# Substitutions in a minibinder against an Erf-like ssDNA annealing protein

Target sequence: MDKFRLLEASDIEVKVKQVKQNGAVLLLYKTARTDMDILDETVGSENWTNDYREIKGNLYCGIAIREGDAWTWKWDCGIESREDGEGNEKKGEASDAFKRAGFRWGIGRELYTAPFIWVPSEKMNILESNGKFRTFDTFSVEKIAYGDNRRISGLSILNNRTGKRAFVWAMS

Starting minibinder: LSFEEMMSDAQALYDKYMNGEISGEELGREFYRHLLYYFEDSDEYDDFIDSFTEEEKKEYDELFDKIPAIILKAQQ

In silico complex, binder last:
Amino acid sequence: MDKFRLLEASDIEVKVKQVKQNGAVLLLYKTARTDMDILDETVGSENWTNDYREIKGNLYCGIAIREGDAWTWKWDCGIESREDGEGNEKKGEASDAFKRAGFRWGIGRELYTAPFIWVPSEKMNILESNGKFRTFDTFSVEKIAYGDNRRISGLSILNNRTGKRAFVWAMS
Amino acid sequence: LSFEEMMSDAQALYDKYMNGEISGEELGREFYRHLLYYFEDSDEYDDFIDSFTEEEKKEYDELFDKIPAIILKAQQ
């Protein structure tokens, strides 16, 4: 089986986390379609499948890939939310479990080599209400570059509202 | 996933840095991996954060303010 391709900018979704008065942290995620697109491209749509199982209260997703006559399954689970009586812990679990099963196959593991991404308040709009900070700005990967061993070697991120770069980084 | 597990992992990274066991650059790399592991889906992250008690939120804010500050200094 061929190696899965490296993620391109269009395969990556940027999410804003931990908004503070002086800036915010960004995280890079696979998009909803990333794993399916890469599986289709690499093994063909008829040569992979997925399934879900609940084990001890945790939602697991398995991705199976066919090689010859045999199917190999790799399983992972979504991160359960905290306990509450309304089942809110299920929100996002299926998507998370699928993405984690994809990581177990090796799809998108390069995201774990990203630098810490901080955008200072000068490059984004931060609003305060009742002691909480938030932004309506969104961000996208402009360019991503890779070095040896599938490691991210360069990264630039645009603020979608301004059209300007909010973060630029390169490995020394 | 529990609040205690997430905080314990983050605290362990902070302690390694404070003890001189890892550099600020190493802390940044490991802390990013820690965040990505626990917050891979933004909806799940929001649900998890929304479930914090007021005391848990205070503890979270205090620790998660310190670590990024160290990382940013190390990146300069």
């Amino acid at each position: 089986m061929d190696k899965f391709r490296l993620l391109e900018a269009s395969d990556i979704e940027v999410k804003v986390k931990q908004v503070k008065q002086n800036g915010a942290v960004l995280l890079l995620y696979k998009t909803a379609r990333t794993d399916m697109d890469i599986l289709d491209e690499t093994v063909g749509s008829e040569n992979w499948t997925n399934d879900y199982r609940e084990i001890k209260g945790n939602l697991y997703c398995g991705i199976a890939i066919r090689e010859g006559d045999a199917w190999t399954w790799k399983w992972d689970c979504g991160i359960e939310s905290r306990e509450d009586g309304e089942g809110n812990e299920k929100k996002g679990e299926a998507s998370d479990a699928f993405k984690r099963a994809g990581f177990r196959w090796g799809i998108g593991r390069e995201l774990y080599t990203a630098p810490f991404i901080w955008v200072p308040s000068e490059k984004m709009n931060i609003l305060e209400s009742n002691g909480k900070f938030r932004t309506f700005d969104t961000f996208s990967v402009e360019k991503i570059a890779y070095g040896d061993n599938r490691r991210i070697s360069g990264l630039s991120i645009l603020n979608n509202r301004t059209g300007k770069r909010a973060f630029v980084w390169a490995m020394s | 996933l529990s609040f205690e597990e997430m905080m314990s992992d983050a605290q362990a990274l902070y302690d390694k840095y404070m003890n001189g066991e890892i550099s600020g650059e190493e802390l940044g790399r490991e802390f990013y991996r820690h965040l990505l592991y626990y917050f891979e889906d933004s909806d799940e992250y929001d649900d998890f954060i929304d479930s914090f008690t007021e005391e848990e939120k205070k503890e979270y804010d205090e620790l998660f303010d310190k670590i990024p500050a160290i990382i940013l200094k190390a990146q300069q």

The site on the target, an Erf-like ssDNA annealing protein, combined nonpolar and aromatic residues (Leu27, Tyr29, Tyr112, Phe116, Trp118, Trp169) with a charged region (Lys17, Arg82, Glu83, Arg100). The 76-residue binder faced it mainly through helices 2 and 4.

All structures and binding effects described here came from computation rather than experiment. Each step was compared with the parent sequence, the best design up to that point.

## Step 1: Tyr37Ser

Binder Tyr37, in helix 2, lay against target Arg100 and hydrogen-bonded to it through the backbone. Serine brought a predicted loss and was not kept. The variant could not be placed reliably, perhaps because the ring had helped to seat the helix.

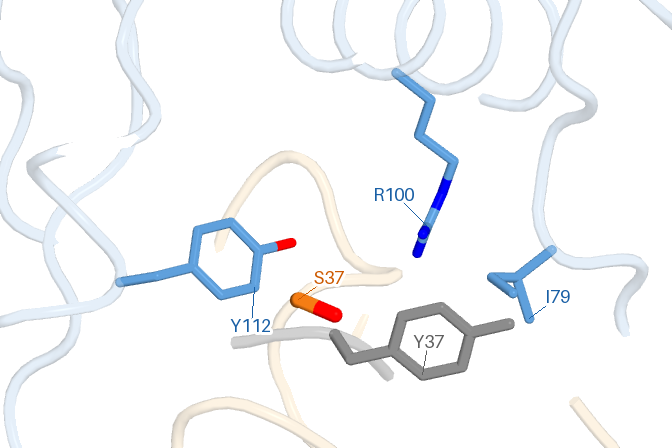
Tyr37Ser laid onto the parent's pose near target Ile79, Arg100 and Tyr112, with the old side chain gray, the new one orange and target residues blue. Only one of the repeated predictions is pictured each time, with dashes for its possible hydrogen bonds; a bond that most other predictions lack is treated as absent in the text.

## Step 2: Gln75Ser

In helix 4, binder Gln75 hydrogen-bonded to the backbone of target Phe116. The predicted effect of serine was negative, and glutamine stayed. No dependable binding mode emerged; serine was probably too short to reach the same backbone.

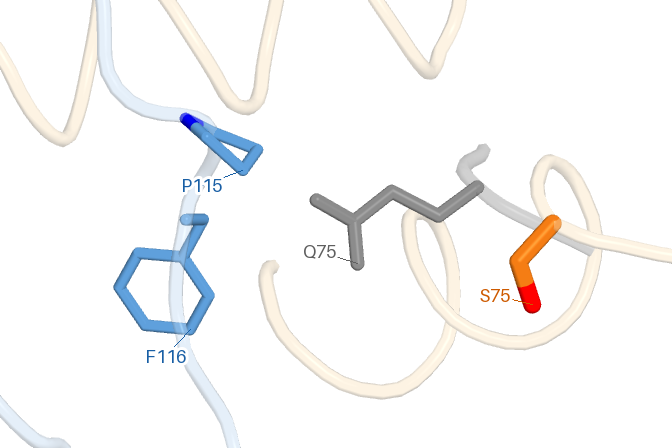
Gln75Ser beside target Pro115 and Phe116.

## Step 3: Glu44Arg

Binder Glu44, in the loop after helix 2, sat near the similarly charged target Asp96. With arginine the modelled interface improved greatly, and the variant became the parent sequence.

Arg44 only grazed target Ile79, but the binder shifted. Its Gly28 and Arg29 hydrogen-bonded to the backbones of target Phe116 and Ile152, respectively, and its Leu35 met Phe116, while its Phe48 left target Arg82. Relief of repulsion in the original pose may have allowed this better seating.

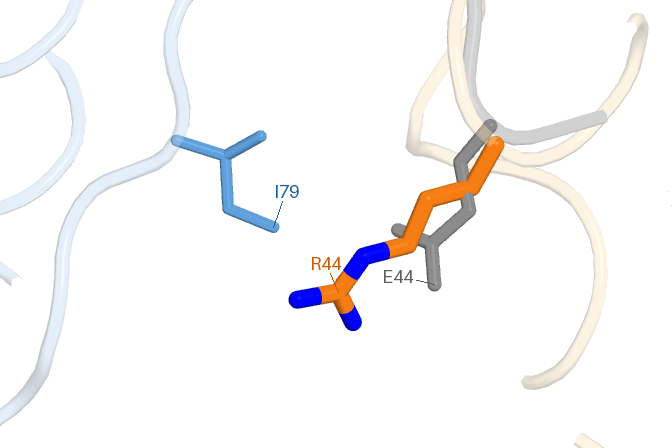
Glu44Arg near target Ile79, with the old binder laid onto the new pose.

## Step 4: Glu40Tyr, Asp41Met and Phe64Glu

Binder Glu40 formed a salt bridge with target Arg100, and its backbone bonded to target Lys17 and Tyr29. Its helix 2 neighbour Asp41 touched target Ile79, and Phe64 in helix 4 brushed target Lys20. The substitutions caused a large predicted loss and were dropped. The binder's placement became uncertain. Removing acids near Arg100 was a plausible cause, although no substitution was tested alone.

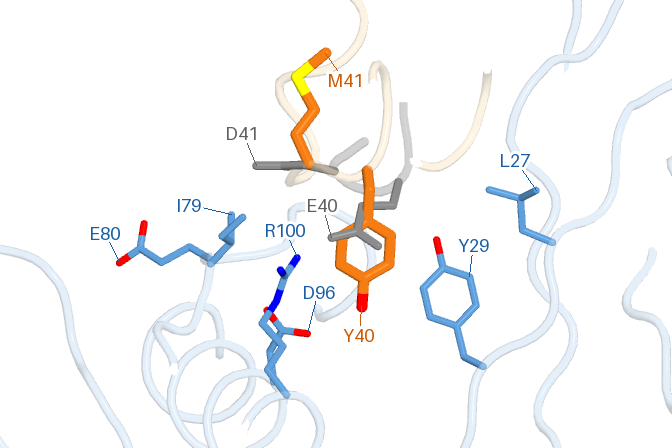
Glu40Tyr and Asp41Met laid onto the parent's pose near target Tyr29, Ile79, Asp96 and Arg100.

## Step 5: Asp41Glu and Asp43Gly

Binder Asp41 rested against target Ile79, while binder Asp43, in the loop, skimmed target Ser81 and Arg82. The predicted effect was positive, and both substitutions were carried forward.

Glu41 formed a salt bridge with target Arg100, and Gly43 lightly touched target residues 79–82. Binder Phe39 gained contact with target Lys17 and Leu27, though hydrogen bonds to target Lys17 and Tyr29 were lost. Glutamate's longer reach, glycine's flexibility or both may have helped.

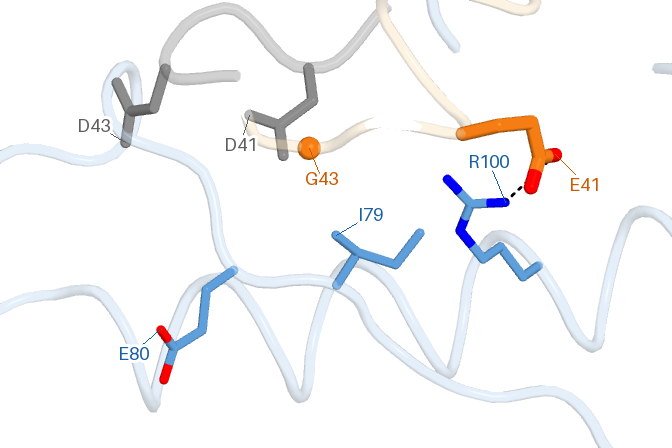
Asp41Glu and Asp43Gly near target Ile79, Glu80 and Arg100, with the old binder laid onto the new pose.

## Step 6: Pro68Asp

Binder Pro68, in helix 4, lay against target Phe116. With aspartate the modelled interface deteriorated sharply, so proline remained.

Asp68 still touched Phe116 and paired with target Lys20, but the binder moved, losing its Gly28 backbone bond and the contacts of its Glu25 with target Met171 and Ser172. The new salt bridge apparently could not offset a charge beside an aromatic ring and the disturbed fit.

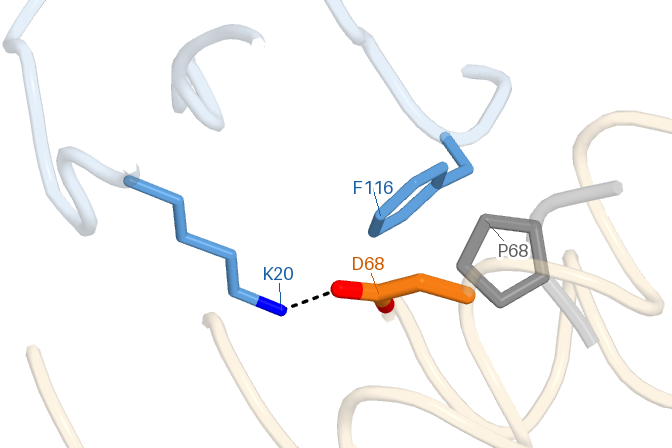
Pro68Asp with target Lys20 and Phe116.

## Step 7: Glu25Phe

In helix 2, binder Glu25 contacted target Trp169 and Met171 and hydrogen-bonded to the side chain and backbone of target Ser172. A large predicted loss ruled out the substitution. Phenylalanine kept the nonpolar contacts but could not bond to Ser172, suggesting that the polar tip mattered, although contacts elsewhere also changed.

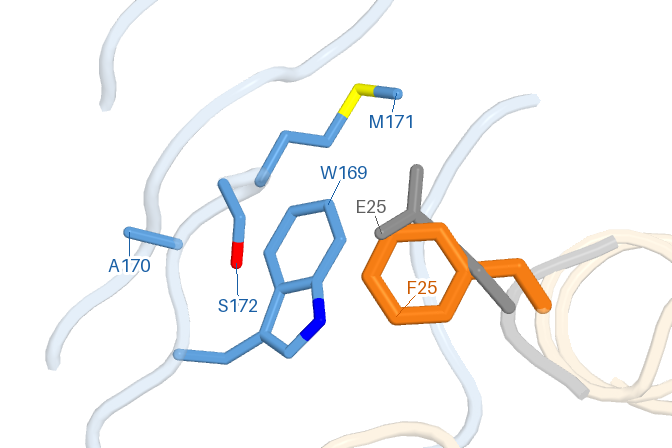
Glu25Phe beside target Trp169, Met171 and Ser172.

## Step 8: Phe39Asp

Binder Phe39, late in helix 2, leaned on target Lys17 and Leu27. Aspartate gave a predicted gain and entered the parent sequence.

Asp39 kept both contacts, adding a salt bridge to Lys17 and a hydrogen bond to target Tyr29. These polar matches seemingly outweighed its proximity to target Glu83 and the loss of hydrogen bonds to target Gln18 elsewhere.

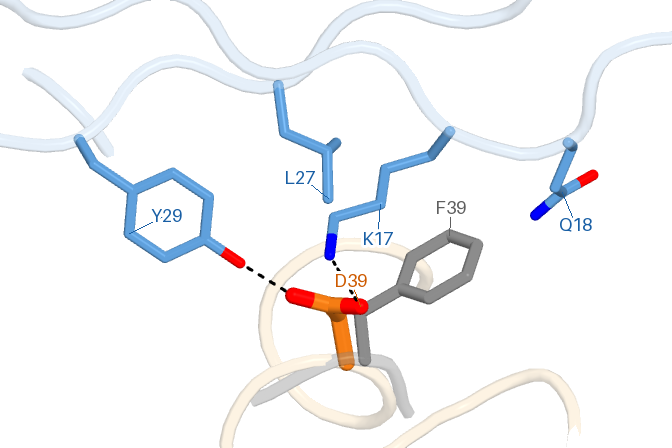
Phe39Asp among target Lys17, Gln18, Leu27 and Tyr29.

## Step 9: Arg29Val and Leu72Met

Binder Arg29, in helix 2, bonded to the backbones of target Thr113 and Ile152 and touched target Trp169 and the like-charged Arg151. Binder Leu72, in helix 4, contacted target Phe116 and Trp118. The pair had a negative predicted effect and was discarded.

Val29 touched only Thr113, and Met72 only Trp118. Either the missing backbone bonds or the reduced packing could have been responsible.

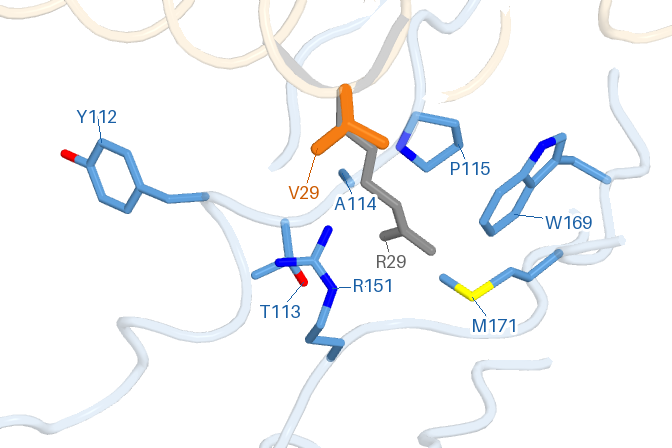
Arg29Val near target Thr113, Arg151 and Trp169.

## Step 10: Leu36Lys, Arg44Asp and Asp47Trp

Binder Leu36, in helix 2, nestled against target Leu27, Tyr29 and Tyr112. Binder Arg44 touched target Glu83, and Asp47 in helix 3 formed a salt bridge with target Arg82. The modelled interface improved, and all three substitutions were kept.

Lys36 preserved leucine's contacts and added a hydrogen bond to the backbone of target Leu28, as its long chain and polar tip allowed. Asp44 paired with target Lys17 despite lying near Glu83, and Trp47 lay against Arg82. Each may have contributed, but their shares could not be separated.

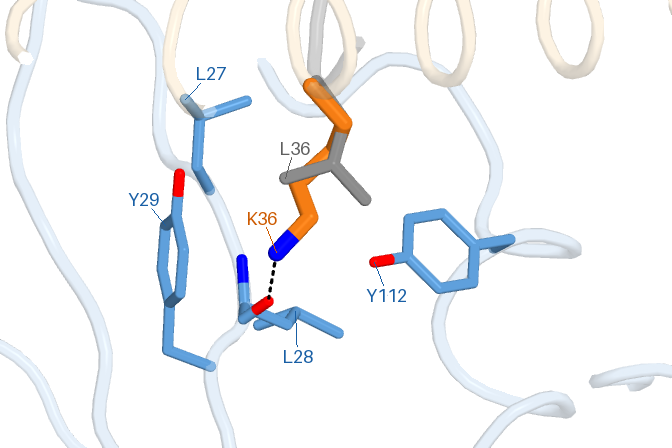
Leu36Lys with target Leu27, Leu28, Tyr29 and Tyr112.

## Step 11: Arg33Lys

Binder Arg33, in helix 2, rested on target Tyr112. The predicted effect of lysine was neutral, and the parent sequence stood. Lys33 made only marginal contact with the ring, suggesting that close packing here contributed little.

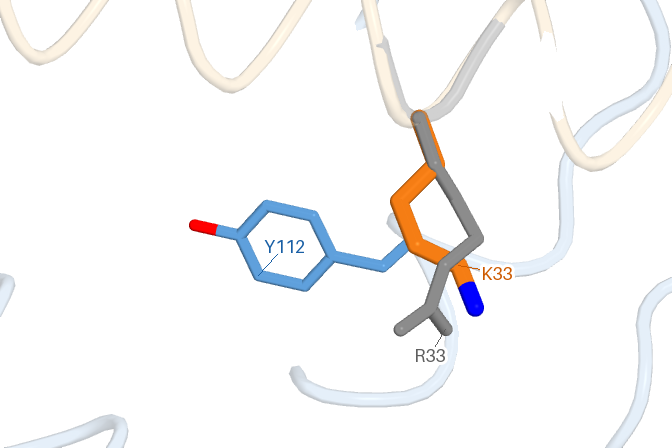
Arg33Lys beside target Tyr112.

## Step 12: Arg29Met

Binder Arg29 still bonded to the backbones of target Thr113 and Ile152, next to target Arg151. Methionine left the modelled interface about as good as before and was not adopted.

Met29 made only light contacts, while binder Arg33 gained a bond to the backbone of target Tyr112. That bond and reduced charge repulsion may have balanced what was lost.

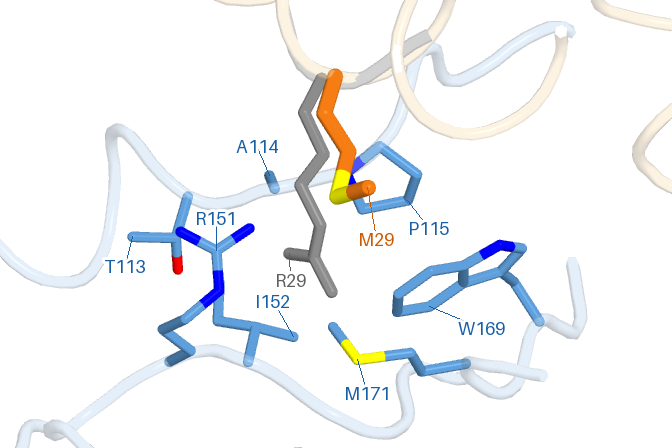
Arg29Met near target Thr113, Arg151, Ile152 and Met171.

## Step 13: Asp44Asn

Binder Asp44 formed a salt bridge with target Lys17 and touched target Arg82 and Glu83. Asparagine produced no clear predicted gain or loss, so aspartate stayed. Asn44 hydrogen-bonded to Lys17 and the Arg82 backbone, implying that a neutral polar group could serve equally well.

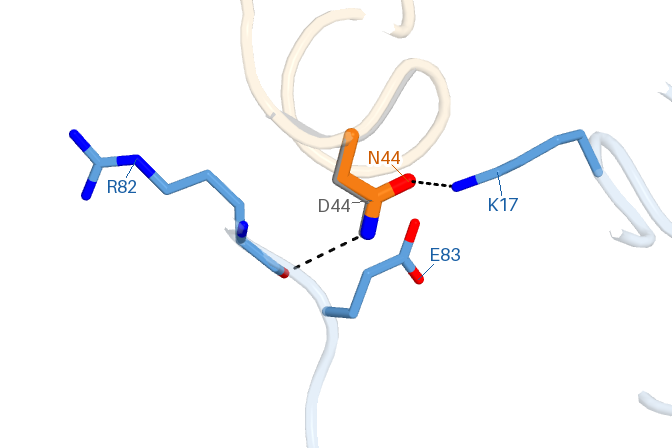
Asp44Asn among target Lys17, Arg82 and Glu83.

## Step 14: Arg29Asp, Leu35Phe and Gly43Tyr

In helix 2, binder Arg29 bonded to the target backbone and Leu35 touched target Phe116. Binder Gly43 shared a backbone hydrogen bond with target Arg82. The modelled interface deteriorated, and the substitutions were set aside.

Asp29 paired with target Arg151, Phe35 added contact with target Val25, and Tyr43 met target Ile79. However, the backbone bonds from binder positions 29 and 43 vanished, as did contacts from binder Glu25. These losses probably outweighed the additions, though no single substitution could be blamed.

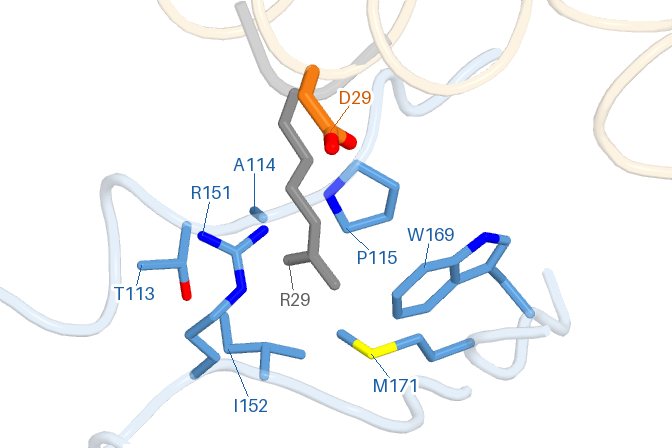
Arg29Asp near target Thr113, Arg151, Ile152 and Trp169.

## Step 15: Phe31Lys

Binder Phe31, in helix 2, sat against target Phe116. The predicted effect of lysine was strongly negative, and phenylalanine was retained. No reliable arrangement of the complex was found, plausibly because a charge disrupted the nonpolar cluster around Phe116.

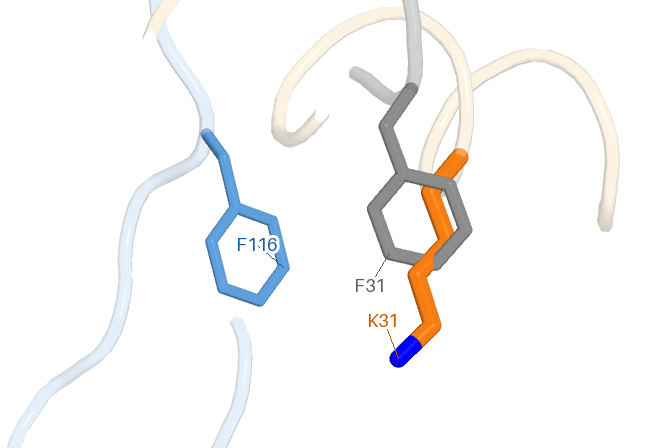
Phe31Lys laid onto the parent's pose beside target Phe116.

## The resulting design

The best design came from step 10 and represented a large predicted gain over the start. It carried Leu36Lys, Phe39Asp, Asp41Glu, Asp43Gly, Glu44Asp (by way of arginine) and Asp47Trp, and its interface was modelled with confidence.

Final sequence: LSFEEMMSDAQALYDKYMNGEISGEELGREFYRHLKYYDEESGDYDWFIDSFTEEEKKEYDELFDKIPAIILKAQQ

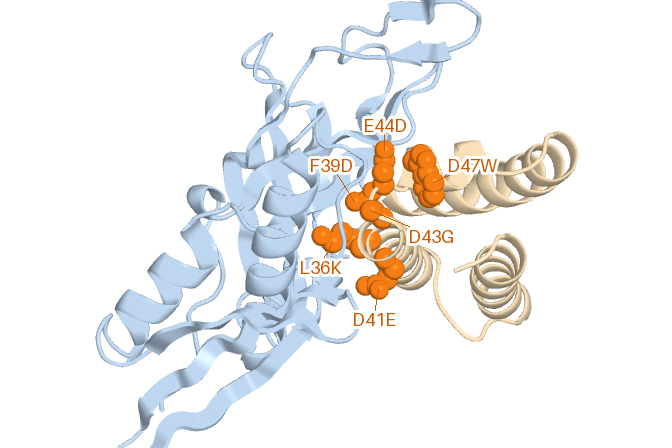
The whole final complex, with the target pale blue, the binder pale orange and side chains that differ from the start as orange spheres.

## What the predictions favored

The predictions favored a nonpolar surround for target Phe116, supplied by binder Phe31, Tyr32, Leu35, Pro68, Ile71 and Leu72. Hydrogen bonds to the target backbone, from binder Glu25, Gly28, Tyr32, Lys36 and Gln75, appeared to fix that packing in place. In the charged region, the better designs presented acids at binder positions 39 and 41 to target Lys17 and Arg100, and placed Gly43 and Trp47 by target Arg82. Of these four, only Asp39 was introduced alone.

There was latitude at binder position 29 (arginine or methionine), 33 (arginine or lysine) and 44 (aspartate or asparagine). The predictions argued against lysine at 31, aspartate at 68, phenylalanine at 25 and serine at 75, and, in the starting pose, against serine at 37 or an acid near target Asp96. A new salt bridge did not secure a predicted gain when the variant also lost the contacts of binder Glu25 and bonds to the target backbone.